Engineer: How does an antibody grip a surface where acidic loops run beside aromatic and aliphatic side chains? Burying a carboxylate is costly without a polar partner, while oily groups favor close cover. That is the problem at this site on the XisI protein from an Acidobacteriota bacterium.

The target sequence is: MDKLKKYREILRSIILRYANYNPSYSKTDWLPICDDERGEYLLVDVGWKENEERTYLTVFHFRIKNDKIYVEQDNTDASPVQQMLDAGVPKEDIVLAFYSPSHRKLTDFALA

The starting antibody Fv is: VH: QVQLQESGPGLVKPSETLSLTCTVSGSSLSVFIWHWVRQPPGKGLEGLGVIFPSGKSLYNSALMSRVTISKDNSKSQVSLKMSSLTAADTAVYYCARQSHNHALSVWGQGTTVTVSS VL: DIQMTQSPSSLSASLGDRVTISCSASQGDSRRLNWYQQKPDGTVKLLIYYETRLRSGVPSRFSGSGSGTDYTLTISSLQPEDIATYYCQQFDLFLATFGGGTKLEIK

Predicted complex (target, then binder):
Amino acid sequence: MDKLKKYREILRSIILRYANYNPSYSKTDWLPICDDERGEYLLVDVGWKENEERTYLTVFHFRIKNDKIYVEQDNTDASPVQQMLDAGVPKEDIVLAFYSPSHRKLTDFALA
Amino acid sequence: QVQLQESGPGLVKPSETLSLTCTVSGSSLSVFIWHWVRQPPGKGLEGLGVIFPSGKSLYNSALMSRVTISKDNSKSQVSLKMSSLTAADTAVYYCARQSHNHALSVWGQGTTVTVSS
Amino acid sequence: DIQMTQSPSSLSASLGDRVTISCSASQGDSRRLNWYQQKPDGTVKLLIYYETRLRSGVPSRFSGSGSGTDYTLTISSLQPEDIATYYCQQFDLFLATFGGGTKLEIK
């Protein structure tokens, strides 16, 4: 299995797993959006709360770019990055893109 | 469930060194940024410093000469050492995880440290 | 250095009241302001992050607003369990900087 096919499968698995955690009492949808061709993987929280408050936010956004995984958004207390590591993605292939390029140097993950 | 538990001595003498340990369960130390925060009696919360996944640390400038933060990934522990204690260092000490939503999303229960003769 | 000023420092209100707590930052270039609740037993919890985003599990009576340097935390209908001290917070190059706190009591 080539590396990028493996990464696509890992990212899809993470997105779909968390899409199933949405509590049933919530009136919002946690929408899994997986585009293997473009390498874009999102989990989006969309809807209206019971108090008529608008919900529209990205829970996760992962990208396959330059043969690496870019973590653009992780709006949770979960650890999808740890799940990527546990699935065999090396740190050298993960970019914490929610940090600025200069701040990424404070991590052991890829800079770009 | 991520849980953080601070431990250490409750009473320490002036001029001694404080050693506190934050034991982390349910989370890797190598993915997140870990904070120490304290609260003197009747006062507010004060950030002491952080440790990054790389093991590099940054400290509150007012305290940086006396504070060291380290971690042991294999024991899932984050440690705080503070030298040259005075009564002003009496406080509740917390550890906290900075999650990727850029907030201190998980806190320990805190441990009380009294610096007294 | 970011300095944060909360007002009022203490507040007494009746059950069911609308309560507003203010936080002012000395610089507007910090992009994220968070709110925390500290219960009387010392337990600290994140309420709101990113100025307005309510953490999962926090009651909908809590809301955050503001931008630039001026932010507010609002409790739309005060409940007995809301007795706490509330802190605003920003990061100054990763270091946590807190407001002075607002102690909320119910009369």

Analyst: All structures and binding effects here are computed, and none is measured. Residues are numbered sequentially along each chain, not by an antibody scheme. Each trial is compared with the parent, the best design so far.

Engineer: Heavy-chain Ser54, in CDR-H2, hydrogen-bonds to the backbone of target Leu106 and touches Thr107. Should S54D be considered a gain-of-binding mutation?

Analyst: No, it is predicted to lose a great deal of binding. No reliable pose emerges, so contacts cannot explain why.

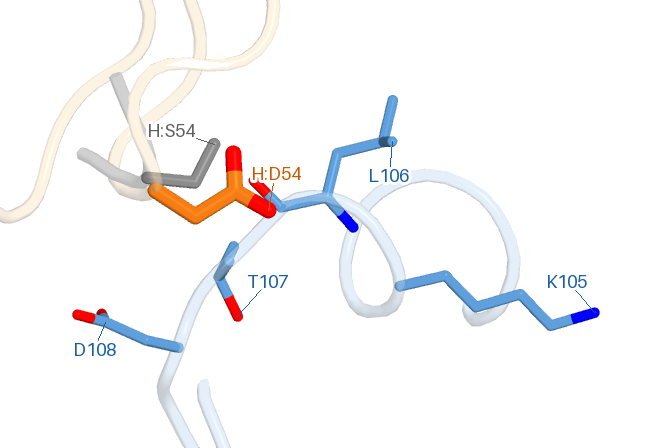
Heavy-chain S54D is shown near target Leu106, Thr107 and Asp108, with the old side chain gray, the new one orange and target residues blue. The close-ups each come from a single predicted structure, whose polar contacts are dashed; the text counts only contacts that most of the models share.

Engineer: Heavy-chain Ser30 only grazes target Gln82, Lys91 and Phe109, as Pro53 does target Leu106 through Asp108. With S30Y/P53Y, does the binder become less sticky?

Analyst: Yes, it is predicted to be less sticky. Tyr30 reaches target Leu85, while Tyr53 covers target Leu96, Tyr99, Thr107 and Phe109, hydrogen-bonding to Tyr99. However, heavy-chain Val31 and Asn101 each lose a contact, so accommodating both rings may strain the fit elsewhere.

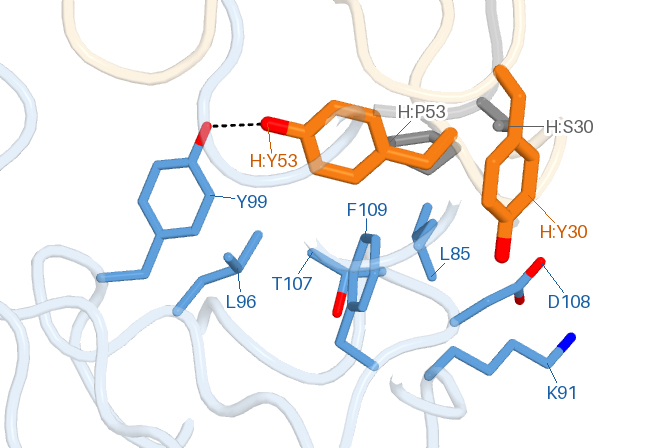
Heavy-chain S30Y/P53Y is shown with target Leu85, Leu96, Tyr99 and Phe109.

Engineer: What does heavy-chain P53M, replacing that same lightly engaged proline, do to the strength of the complex?

Analyst: It strengthens the modelled complex and becomes the parent. Met53 rests against target Thr107, although heavy-chain Ser54 and light-chain Phe94 each lose some packing. A flexible, nonpolar side chain probably fills space that proline cannot reach.

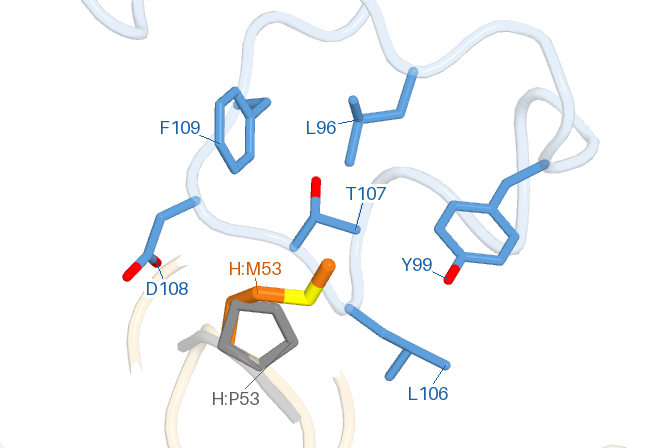
Heavy-chain P53M is shown with target Leu96, Tyr99, Thr107 and Phe109.

Engineer: Heavy-chain Ser54 now bonds to the backbone of target Leu106 through both its backbone and its hydroxyl. State how S54K alters the interaction.

Analyst: The predicted interaction is diminished. Lys54 keeps the backbone bond and lies along target Leu106 through Asp108, but the hydroxyl bond is gone. Since aspartate also fares poorly, this spot seems to suit a small, neutral donor.

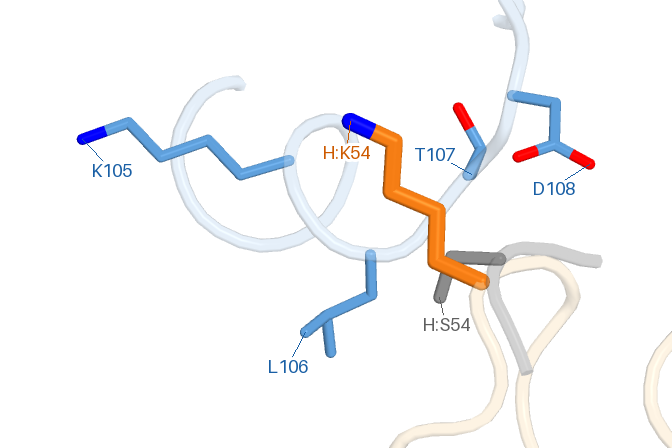
Heavy-chain S54K is shown with target Leu106, Thr107 and Asp108.

Engineer: Heavy-chain Asn101, in CDR-H3, makes backbone bonds with target Asp74 and Thr76 and touches Asn75. Light-chain Glu51 has no stable target contact. Could N101Y/E51H weaken the interaction?

Analyst: Unlikely; it is predicted to strengthen it, and both mutations carry forward. Tyr101 lies across target Asn75, Thr76 and Asp77, hydrogen-bonding to Asp77, while His51 stays unengaged. A ring with a polar tip plausibly suits this acidic loop, though the two mutations are not separated.

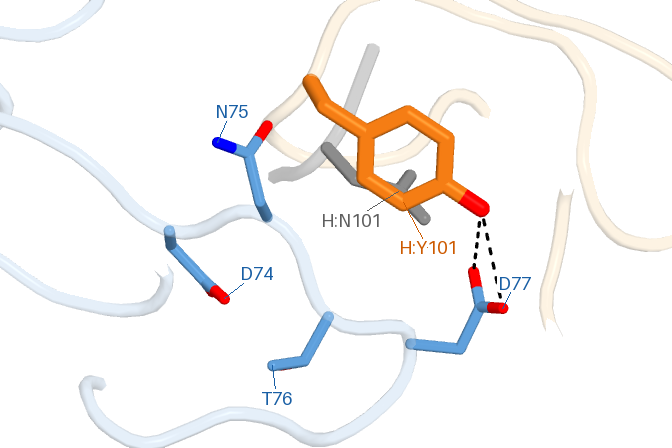
Heavy-chain N101Y is shown with target Asp74 through Asp77.

Engineer: Heavy-chain Tyr101 now covers that loop, while light-chain Thr52 has no lasting contact. Is Y101D/T52Y going to bind the target worse?

Analyst: Yes, far worse in the prediction. Tyr52 reaches target Asp45, Lys49 and Leu57, but Asp101 touches only target Phe98, and heavy-chain Arg97 and His100 lose their bonds to the loop. Repulsion between carboxylates is a likely contributor.

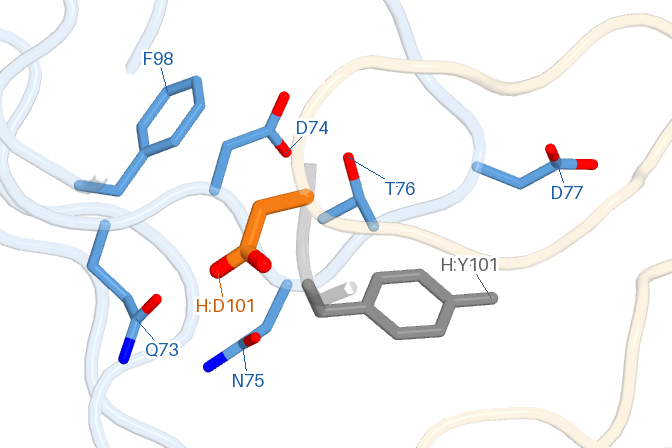
Heavy-chain Y101D is shown with target Asp74, Asp77 and Phe98.

Engineer: Heavy-chain Phe52 leans on target Leu106, and light-chain Arg53 brushes target Gln73 and Asn75. Should F52Q/R53H be considered a gain-of-binding variant?

Analyst: No, predicted binding is about the same, so the parent stays. Gln52 still meets target Leu106, and His53 finds target Leu57. The Leu106 contact may not require a ring.

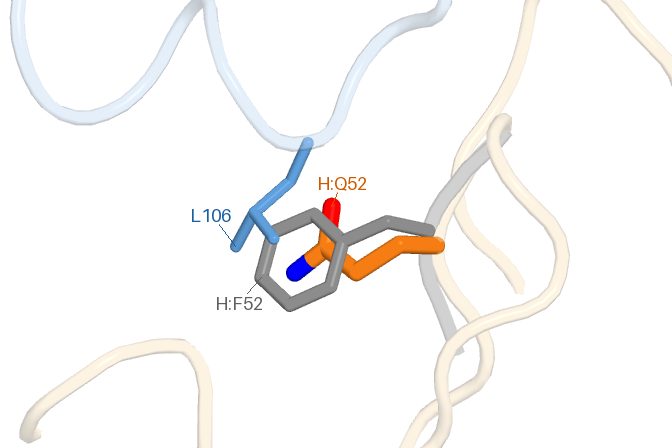
Heavy-chain F52Q is shown with target Leu106.

Engineer: Heavy-chain Tyr101 holds the acidic loop, and its neighbor His102 touches target Phe98 and Tyr99, bonding to the Phe98 backbone. With Y101K/H102I, does the binder become less sticky?

Analyst: Yes, it is expected to be far less sticky. The positions trade partners: Lys101 turns to target Phe98 and Tyr99, and Ile102 to target Asn75. Positive charge apparently cannot replace the fit of the two rings.

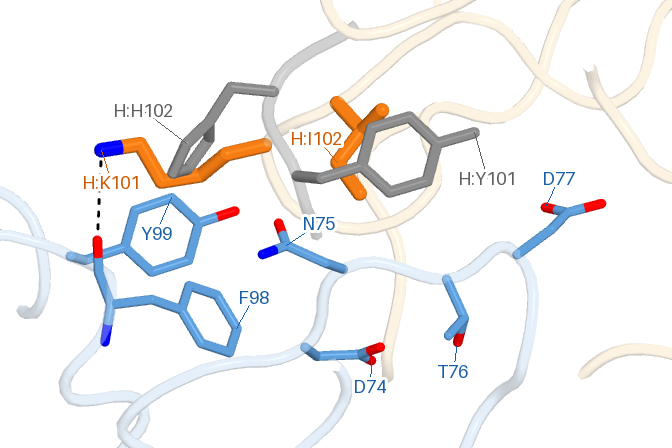
Heavy-chain Y101K/H102I is shown with target Asn75, Asp77, Phe98 and Tyr99.

Engineer: Heavy-chain His100 hydrogen-bonds to target Asp74 and sits against Phe98. What does H100R do to the strength of the complex?

Analyst: It greatly weakens the modelled complex. Arg100 keeps both partners and even forms a salt bridge with target Asp74, so the contacts do not explain the loss. Arginine may simply be too long here.

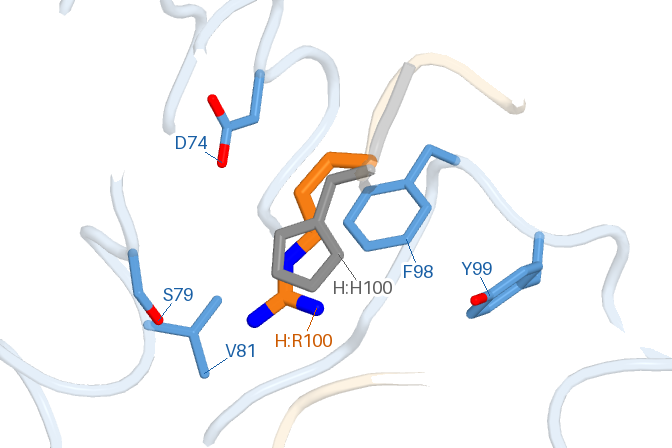
Heavy-chain H100R is shown with target Asp74 and Phe98.

Engineer: Heavy-chain Ile33, in CDR-H1, touches target Tyr99, while heavy-chain His102 meets target Phe98 and Tyr99. State how I33E/H102F alters the interaction.

Analyst: The predicted interaction is enhanced, making this the parent. Glu33 hydrogen-bonds to target Tyr99 and His103. Phe102 gives up histidine's hydrogen bond but stays against target Phe98 and Tyr99. The new polar bonds, the oilier ring or both could be responsible.

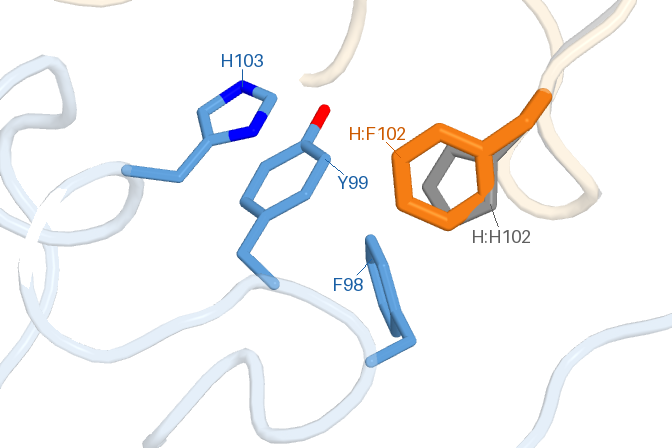
Heavy-chain H102F is shown with target Phe98, Tyr99 and His103.

Engineer: Heavy-chain His100 and Tyr101 bond to target Asp74 and Asp77, respectively. Could H100N/Y101D weaken the interaction?

Analyst: Yes, it is predicted to weaken it. Asn100 preserves histidine's contacts, but Asp101 retains only target Asn75. Reduced cover and added negative charge at the acidic loop are plausible causes.

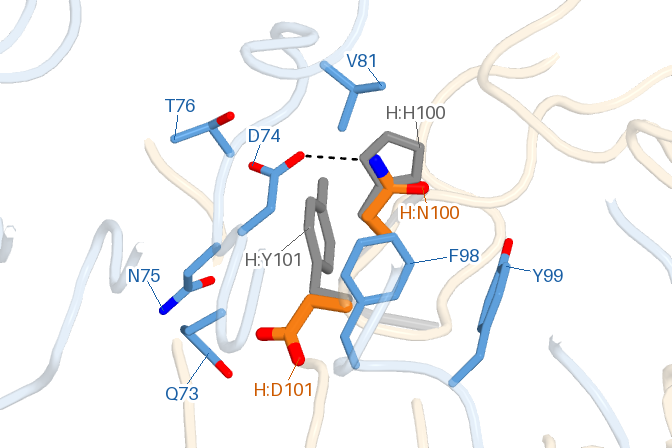
Heavy-chain H100N/Y101D is shown with target Asp74, Asn75 and Phe98.

Engineer: Heavy-chain Glu33 bonds to target Tyr99 and His103, and heavy-chain Met53 now nestles among target Leu96, Tyr99, Thr107 and Phe109. Is E33F/M53D going to bind worse?

Analyst: Yes, predicted binding is worse, and the pose shifts. Phe33 touches target Tyr99 and Thr107 without hydrogen bonds. Asp53 forms a salt bridge with target Lys91 but sits near the like charge of target Asp108. That repulsion and the lost contacts probably outweigh the bridge.

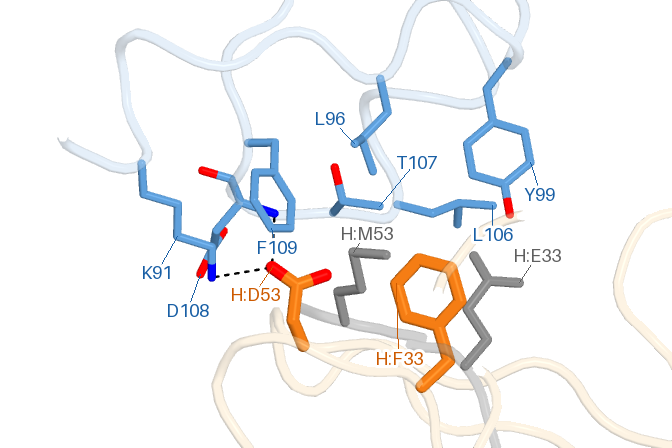
Heavy-chain E33F/M53D is shown with target Lys91, Tyr99 and Asp108.

Engineer: Heavy-chain Tyr101 and Ser105 both hydrogen-bond to target Asp77. Should Y101L/S105R be considered a gain-of-binding variant?

Analyst: No, computed binding falls sharply. Arg105 makes a salt bridge with target Asp77, but Leu101 reaches only target Asn75. The charge pair may not repay the loss of tyrosine's ring and both hydroxyls.

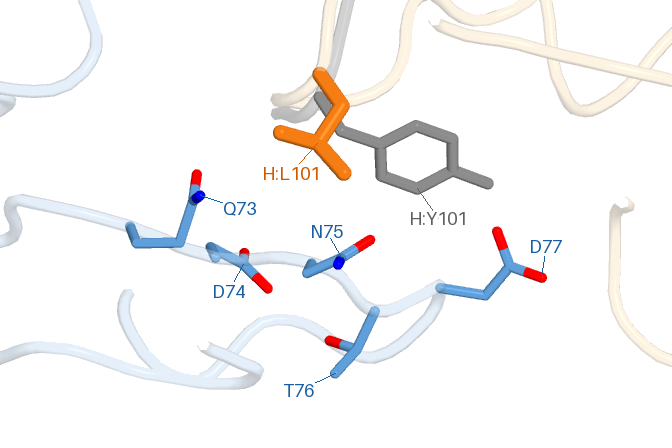
Heavy-chain Y101L is shown with target Asn75, Thr76 and Asp77.

Engineer: Heavy-chain Phe32 rests on target Ser79, and its neighbor Glu33 bonds to target Tyr99 and His103. With F32R/E33W, does the binder become less sticky?

Analyst: Yes, much less sticky in the prediction. Arg32 bonds to the backbone of target Ala78, and Trp33 presses on target Tyr99 and Leu106. Glutamate's bonds vanish, as does the hydroxyl bond of heavy-chain Ser54, perhaps through crowding.

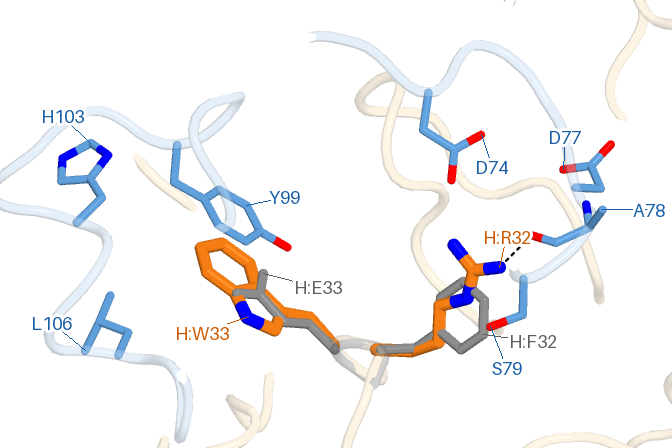
Heavy-chain F32R/E33W is shown with target Ala78, Ser79, Tyr99 and Leu106.

Engineer: Heavy-chain Val31 and Phe52 touch target Phe109 and Leu106, respectively. What does V31I/F52Y do to the strength of the complex?

Analyst: It is expected to weaken it. Ile31 adds contacts with target Val81 and Gln82, and Tyr52 keeps target Leu106. Heavy-chain Ser54 and light-chain Phe94 lose some packing, suggesting that the extra bulk displaces other residues.

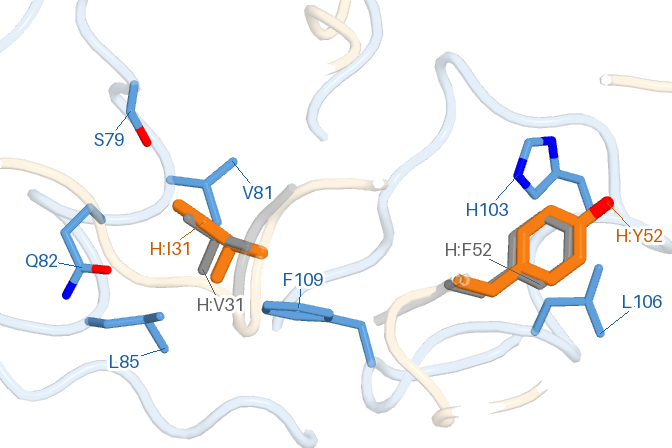
Heavy-chain V31I/F52Y is shown with target Val81, Gln82, Leu106 and Phe109.

Engineer: Heavy-chain Val31 meets target Phe109, and heavy-chain His100 engages target Asp74 and Phe98. State how V31F/H100L alters the interaction.

Analyst: The predicted interaction is greatly diminished. Phe31 spreads over target Val81, Gln82, Leu85 and Phe109, while Leu100 moves to target Thr76 and Asp77. Losing the bond to target Asp74 may be costly, and the larger ring may also unsettle its neighbors.

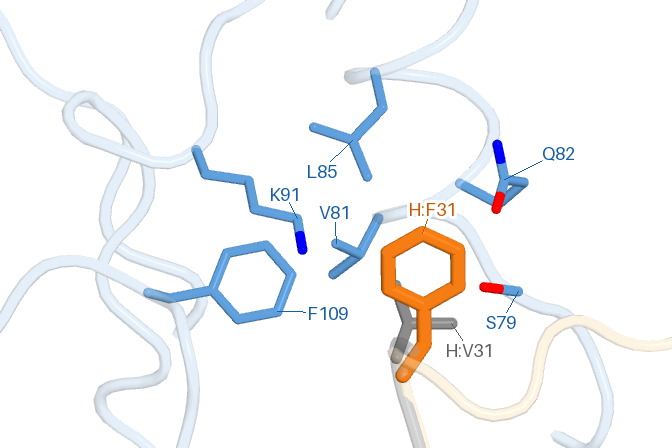
Heavy-chain V31F is shown with target Val81, Gln82, Leu85 and Phe109.

Engineer: Heavy-chain His100 and Tyr101 together span target Asp74 through Asp77. Could H100R/Y101N weaken the interaction?

Analyst: Yes, it is predicted to weaken it severely. Arg100 touches target Asp74 and Phe98 without bonding, and Asn101 makes a backbone bond with target Thr76 but lets go of target Asp77. Losing both hydrogen bonds to the carboxylates probably contributes.

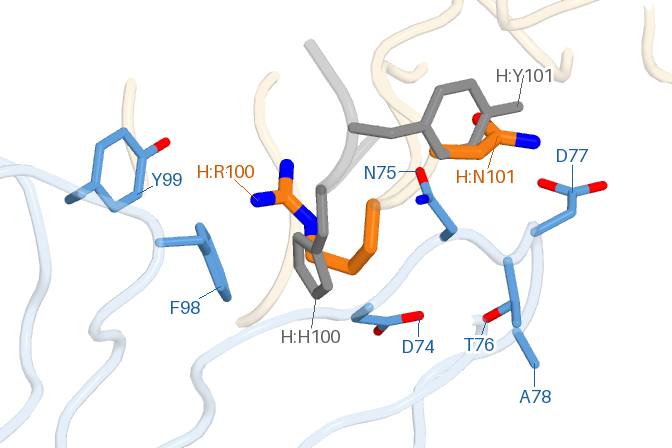
Heavy-chain H100R/Y101N is shown with target Asp74, Thr76, Asp77 and Phe98.

Engineer: Which design is best overall?

Analyst: The one carrying heavy-chain I33E/P53M/N101Y/H102F and light-chain E51H. It is predicted to bind far better than the start, with a confidently modelled interface.

Its sequence is: VH: QVQLQESGPGLVKPSETLSLTCTVSGSSLSVFEWHWVRQPPGKGLEGLGVIFMSGKSLYNSALMSRVTISKDNSKSQVSLKMSSLTAADTAVYYCARQSHYFALSVWGQGTTVTVSS VL: DIQMTQSPSSLSASLGDRVTISCSASQGDSRRLNWYQQKPDGTVKLLIYYHTRLRSGVPSRFSGSGSGTDYTLTISSLQPEDIATYYCQQFDLFLATFGGGTKLEIK

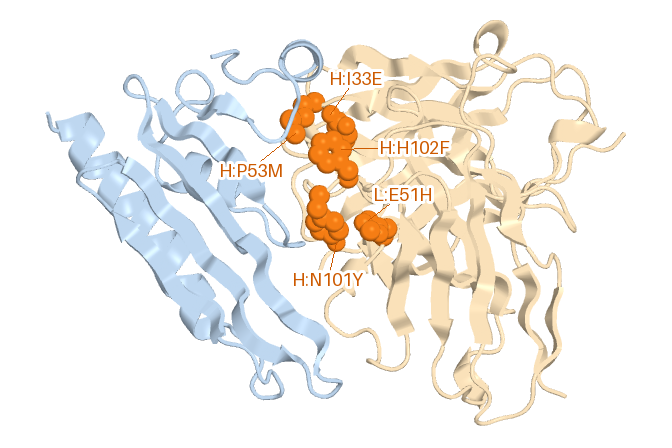
The final complex is shown with the target pale blue, the binder pale orange and the mutated side chains as orange spheres.

Engineer: What does this target want from a binder?

Analyst: At the acidic loop, the predictions favor polar rings: heavy-chain His100 for target Asp74 and heavy-chain Tyr101 for target Asp77, supported by heavy-chain Arg97 and Ser105 and light-chain Arg55.

Around target Phe98, Tyr99 and His103, they favor an aromatic ring at heavy-chain 102 and a hydrogen-bond acceptor at heavy-chain 33, though those gains come as a pair. Near target Leu106 through Phe109, they favor flexible, nonpolar heavy-chain Met53, the only improvement isolated by a single mutation, beside the small hydroxyl of heavy-chain Ser54.

On the heavy chain, they disfavor aspartate or lysine at 54 and arginine at 100. Paired mutations also argue against replacing Tyr101, enlarging Val31 or putting a big ring at 33. An added salt bridge or broader packing does not ensure better predicted binding, especially when existing hydrogen bonds are given up.